Nanobody replacements against a YozE family protein

The target is a YozE family protein from Sphingomonas, possibly a single domain of it.

Target sequence: MYPSAPAIAQPVTDSLPTFYAEEPAIHRQPFGGWLVKQVTHRSEWIANLAKAAKADPGFPKAGDPEEVRKYLSGRGADGDVFEAIDDAEREWERL

Starting nanobody (the binder), numbered sequentially like the target: QVQLQESGGGLVQTGGSLRLSCKASGRTFSDLLMAWSRQAPGKQREFVASIFNFGGITYYSGSVKGRFTVSRDNAKETVYLQMNDLKPEDSAVYYCAAGETGGDAEDIDSYEYWGRGTQVTVSS

All structures and binding outcomes here are computed predictions, and none comes from an experiment.

What happens when the binder receives N53T+G55A? In the starting design, our first parent, both positions lie in CDR2: N53 grazes target N48, and G55 makes a backbone-to-backbone hydrogen bond with target D78. The mutant scores below the parent and has no reliable pose. Glycine allows backbone angles that other residues resist, so even alanine may strain this turn, though N53T could also contribute.

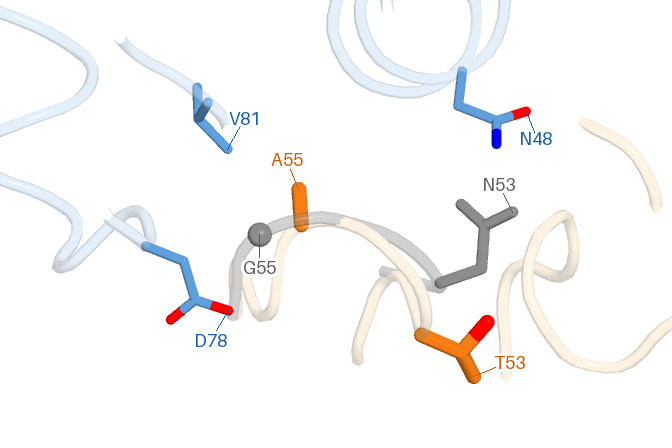
N53T+G55A beside target N48, D78 and V81, with old side chains gray, new ones orange and target residues blue. Throughout, dashed lines are the polar contacts of just the one model drawn; only those that persist from model to model count as bonds in the text.

How does G55R+I57V fare? G55 bonds to target D78, while its CDR2 neighbor I57 rests against target A77 and V81. This mutant scores far below the parent, and its placement is uncertain. Arginine might seem suited to the nearby aspartate, but it probably costs the turn its freedom, and valine offers less hydrophobic surface than isoleucine.

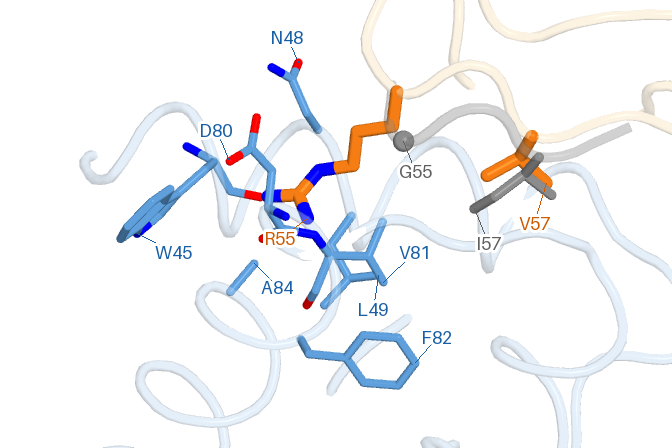
G55R+I57V overlaid on the parent's pose, near target W45, L49, D80 and V81.

What about the CDR2 aromatics, with F54Y+Y59S? F54 nestles among target W45, N48, L49, D80, V81 and A84, mostly helical residues, and Y59 lies against target D56 and R75. The score falls far below the parent's, with no dependable pose. Tyrosine may push a hydroxyl into a largely nonpolar patch, while serine gives up the ring at 59.

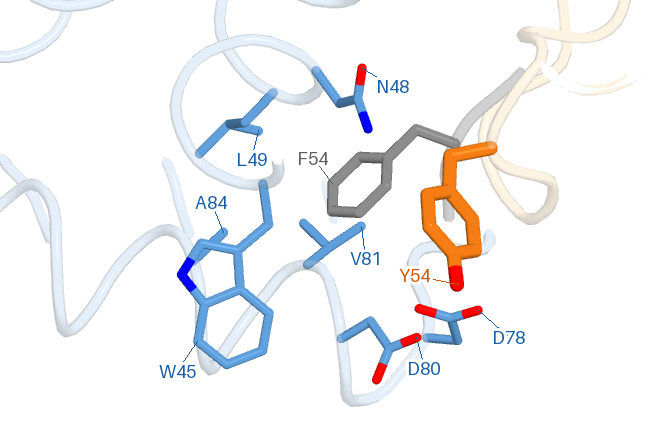
F54Y overlaid on the parent's pose, among target W45, N48, L49 and V81.

What does G55S+G56L do to the pair of glycines? G55 holds the bond to target D78, and G56 only brushes target R75, G76 and D78. The mutant comes in below the parent and cannot be placed with confidence. Side chains here may hinder the close approach of the two backbones.

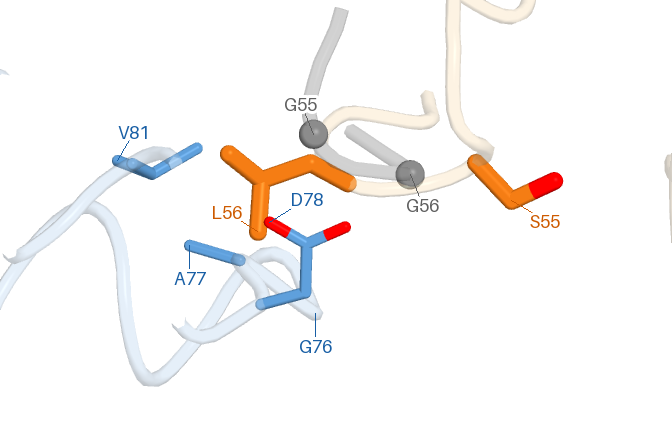
G55S+G56L overlaid on the parent's pose, beside target G76, A77, D78 and V81.

How does L33F+G55R compare? L33, in CDR1, has no lasting contact with the target, whereas G55 bonds to target D78. The mutant scores far below the parent, with its pose unresolved. G55R has now fared poorly with different partners, which casts suspicion on it without isolating it.

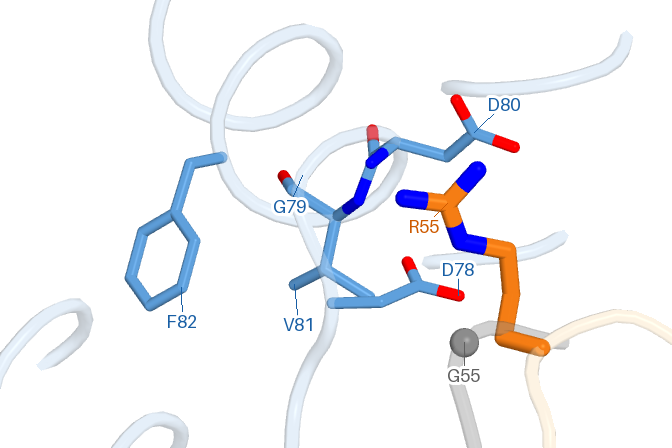
G55R overlaid on the parent's pose, near target D78, D80 and V81.

Where does G56D+T58S land? Both old CDR2 residues touch the target lightly, G56 at R75, G76 and D78, and T58 at R75. It lands below the parent, without a trustworthy pose. The new aspartate may stiffen the turn or be repelled by target D78, and the effect of serine cannot be separated out.

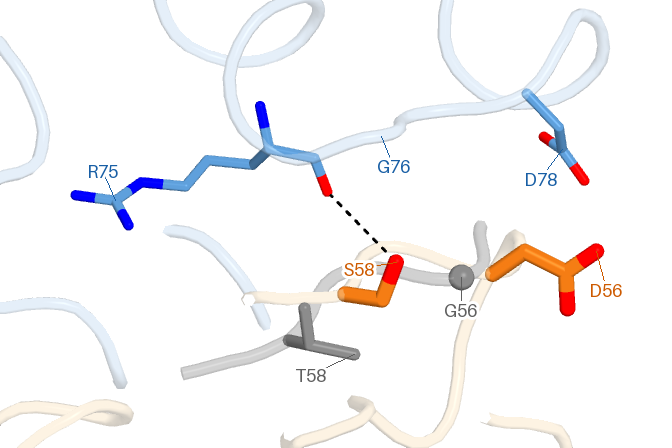
G56D+T58S beside target R75, G76 and D78.

What comes of F52L+Y59L? F52, in CDR2, covers target A52 and A55, and Y59 leans on target D56 and R75. The mutant scores below the parent, and no clear pose emerges. Leucine remains hydrophobic but lacks a flat ring, so shape probably matters at one or both sites.

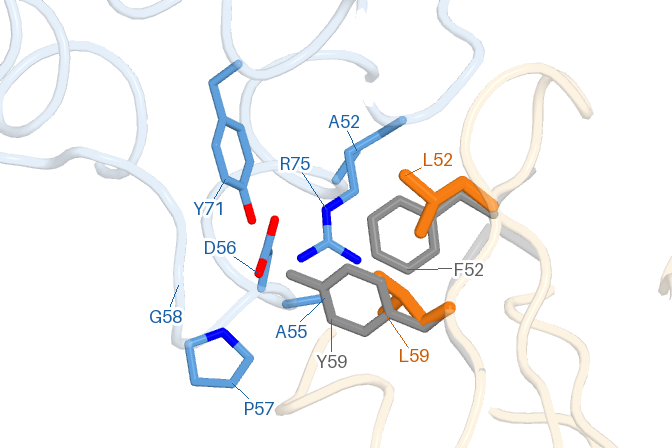
F52L+Y59L overlaid on the parent's pose, near target A52, A55, D56 and R75.

And what of F52I+F54I? F52 lies on the target's helical A52 and A55, and F54 fills the patch around target W45, L49 and V81. The result is a score far below the parent's and an uncertain placement. Shorter, branched isoleucines probably cannot cover these surfaces as the rings do.

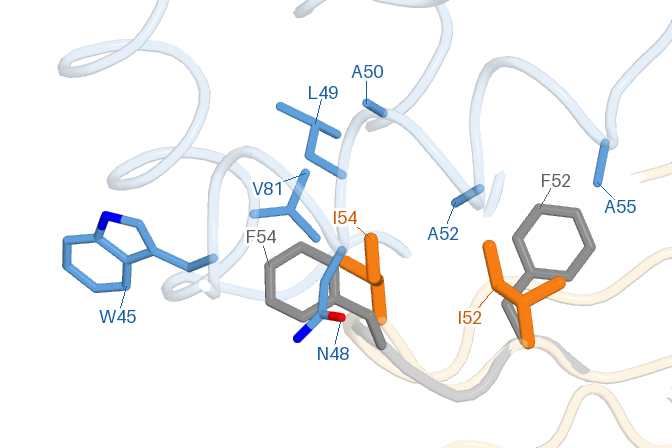
F52I+F54I overlaid on the parent's pose, near target W45, L49, A52, A55 and V81.

What is the effect of G56Y+A105Q? G56 skims the target loop around G76, while A105, in CDR3, touches target A55 and shares a backbone hydrogen bond with it. This mutant scores far below the parent, with no reliable pose. Both replacements add bulk close to the target's backbone, and either might crowd it.

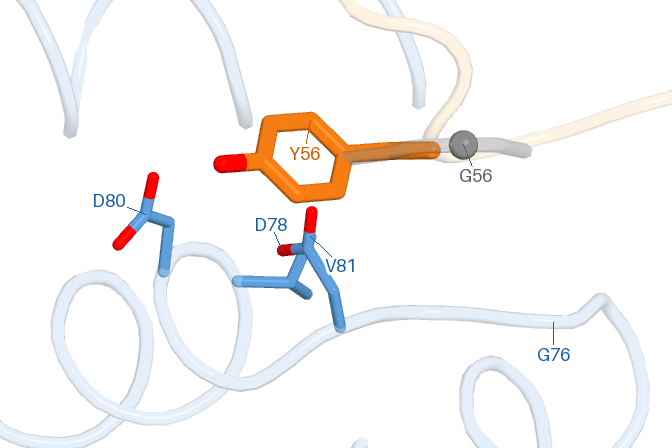
G56Y overlaid on the parent's pose, near target G76, D78, D80 and V81.

How does D31N+T58R turn out? D31, in CDR1, makes no persistent target contact, and T58 just reaches target R75. The mutant scores above the parent and takes its place. N31 hydrogen-bonds to target N48, and R58 forms hydrogen bonds with target R75, including one between their backbones. Binder I57 gains contact with target L72 and R75, and framework R72 forms a salt bridge with target D78. The pair may seat CDR2 more snugly along the target loop, though neither replacement can be credited alone.

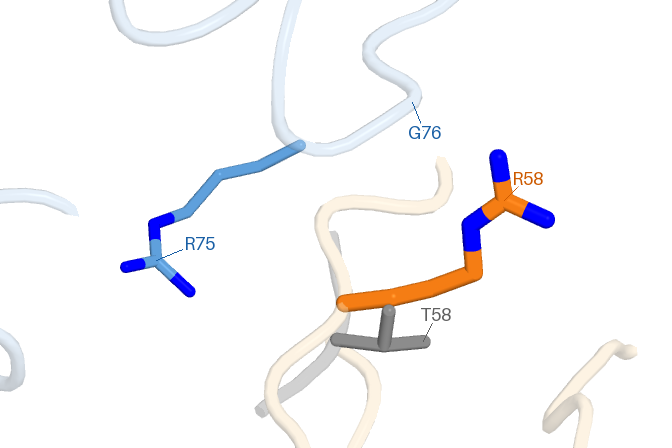
T58R beside target R75 and G76.

What follows from N31G+I57R? In the new parent, N31 bonds to target N48, and I57 sits among target L72, R75, A77 and V81. The score drops far below the parent's, and the pose becomes doubtful. Glycine removes the bonding side chain, while arginine probably fits badly in a mostly hydrophobic site beside another positive charge.

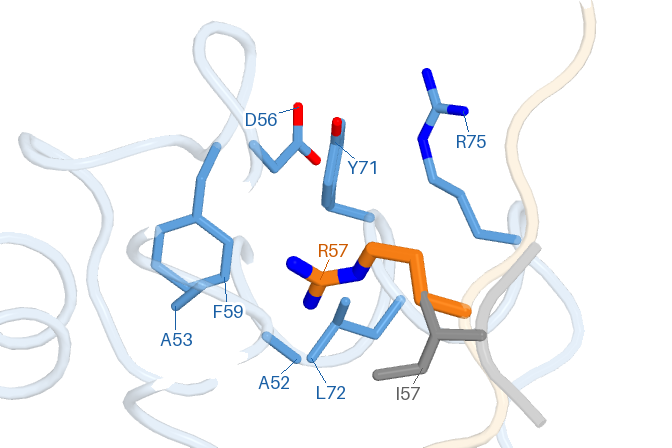
I57R overlaid on the parent's pose, near target A52, D56, L72 and R75.

What does F29S+G103T bring? F29, in CDR1, has no regular target contact, and G103, in CDR3, grazes target A55. Scoring above the parent, this mutant becomes the next one. S29 still makes no steady contact, and T103 still only grazes target A55. Binder F54 even loses target W45, binder I57 loses target R75, and the salt bridge from binder R72 disappears. The contacts do not explain the gain.

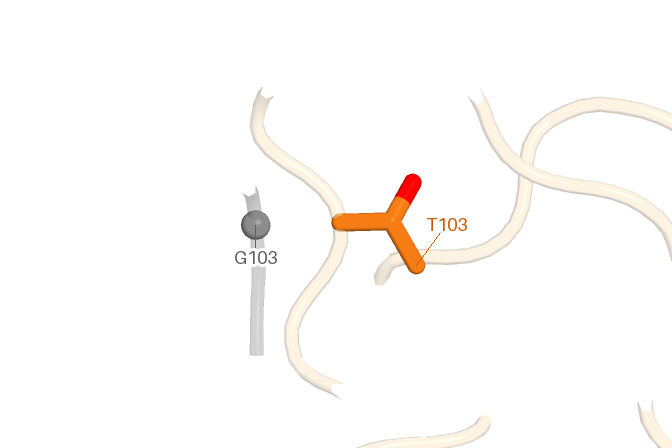
G103T, with no target residue near enough to be drawn.

How does F52H+F54Y perform? F52 rests on target A52 and A55, and in this parent F54 meets target N48, A52 and V81. The mutant scores far below the parent and lacks a convincing pose. Both positions keep a ring but become more polar, which probably suits these nonpolar surfaces poorly.

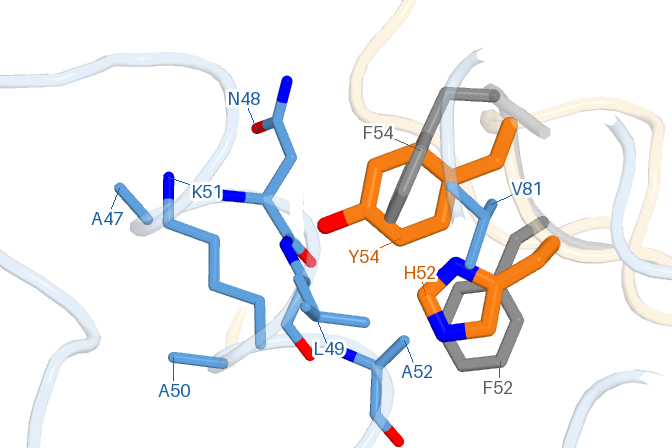
F52H+F54Y overlaid on the parent's pose, near target N48, L49, A52 and V81.

What happens with G55L+I57V? G55 bonds to the backbone of target D78, and I57 contacts target L72, A77 and V81. The score is far below the parent's. Yet L55 keeps the backbone bond and reaches target W45, N48, L49 and V81. Binder S30 and N31 gain hydrogen bonds to target E44 and N48, respectively, and binder F54 regains target W45. V57 touches target R75 and A77 but loses L72 and V81. Strain in the turn or poorer filling at 57 may outweigh the added contacts.

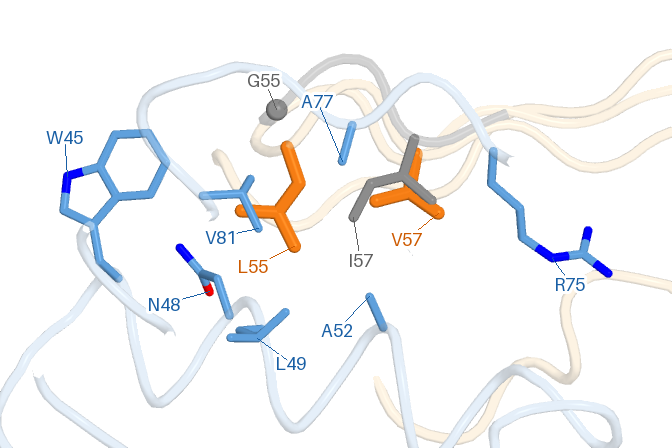
G55L+I57V among target W45, N48, L49, R75, A77 and V81.

Where does L32Q+N53L stand? L32, in CDR1, brushes target K51, and N53 has no steady contact in this parent. The mutant scores above the parent, so both replacements are carried forward. Neither new residue holds on to the target, but binder F54 recovers target W45, binder I57 recovers target R75, and binder R58 gains a backbone hydrogen bond to that arginine. The benefit may be indirect, through the shape of the loops.

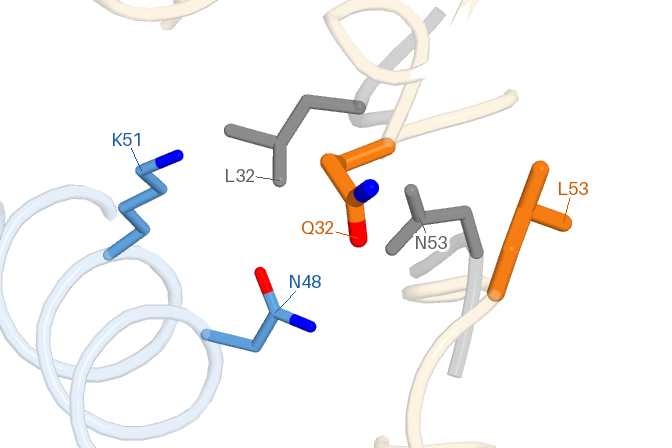
L32Q+N53L near target N48 and K51.

What does F54T+Y59E do? F54 now lies against target W45, N48, L49, D80 and V81, while Y59 touches target D56 and R75 and hydrogen-bonds to the aspartate. The mutant scores far below the parent, with no settled pose. Threonine probably leaves the hydrophobic patch underfilled, and glutamate may be repelled by target D56.

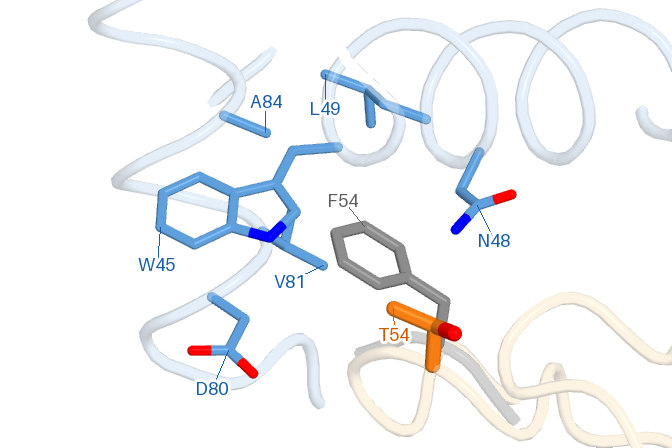
F54T overlaid on the parent's pose, among target W45, L49, D80, V81 and A84.

How does F54W+Y59Q fare? F54 occupies the same patch around target W45, L49 and V81, and Y59 spans target D56 and R75. This mutant scores far below the parent. The pose shifts, putting W54 against target L49, A52, A53, L72 and V81. Q59 has no lasting contact, and binder R58 loses a backbone hydrogen bond to target R75. The larger ring may not fit the original seat, though losing the tyrosine could also drive the move.

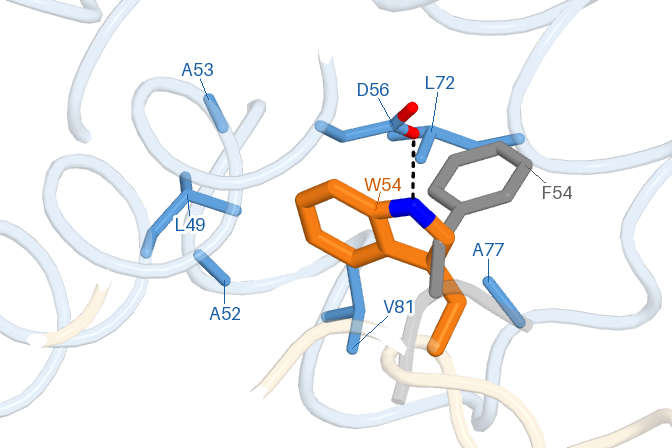
F54W with the parent laid onto the new pose, near target L49, A52, A53, L72 and V81.

The best design overall carries F29S+D31N+L32Q+N53L+T58R+G103T. It scores far above the start, and its interface is predicted with confidence.

Final sequence: QVQLQESGGGLVQTGGSLRLSCKASGRTSSNQLMAWSRQAPGKQREFVASIFLFGGIRYYSGSVKGRFTVSRDNAKETVYLQMNDLKPEDSAVYYCAAGETGTDAEDIDSYEYWGRGTQVTVSS

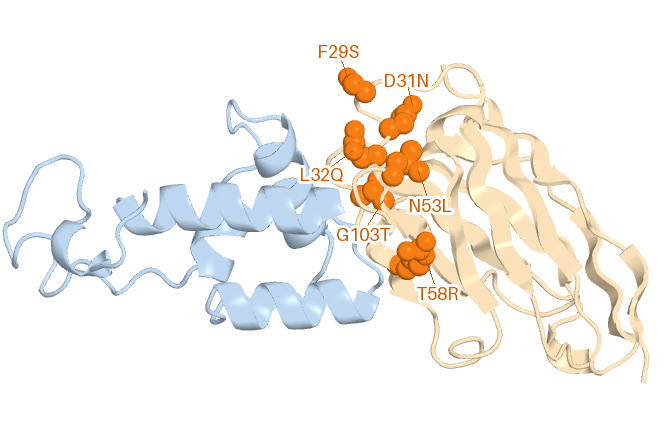
The final complex, with the target pale blue, the binder pale orange and side chains that differ from the start as orange spheres.

What, then, does this target want from a binder? The predictions favor an interface carried by CDR2, with phenylalanine at 52 against target K51 and A52, phenylalanine at 54 on the W45, L49 and V81 patch, and isoleucine at 57 among target L72, R75, A77 and V81. They favor glycines at 55 and 56, with the former bonding to the backbone of target D78. Arginine at 58 bonds to target R75 and G76, and tyrosine at 59 offers a ring and a hydrogen bond to target D56. Outside CDR2, binder R72 pairs with target D78, and the small binder A105 bonds to the backbone of target A55.

The predictions disfavor side chains at 55 or 56, swapping the aromatics for smaller, larger or more polar residues, and shortening or charging position 57. Because every mutant paired its replacements, these preferences are inferences. The predicted gains all come from changing residues that had little or no target contact while keeping the core intact.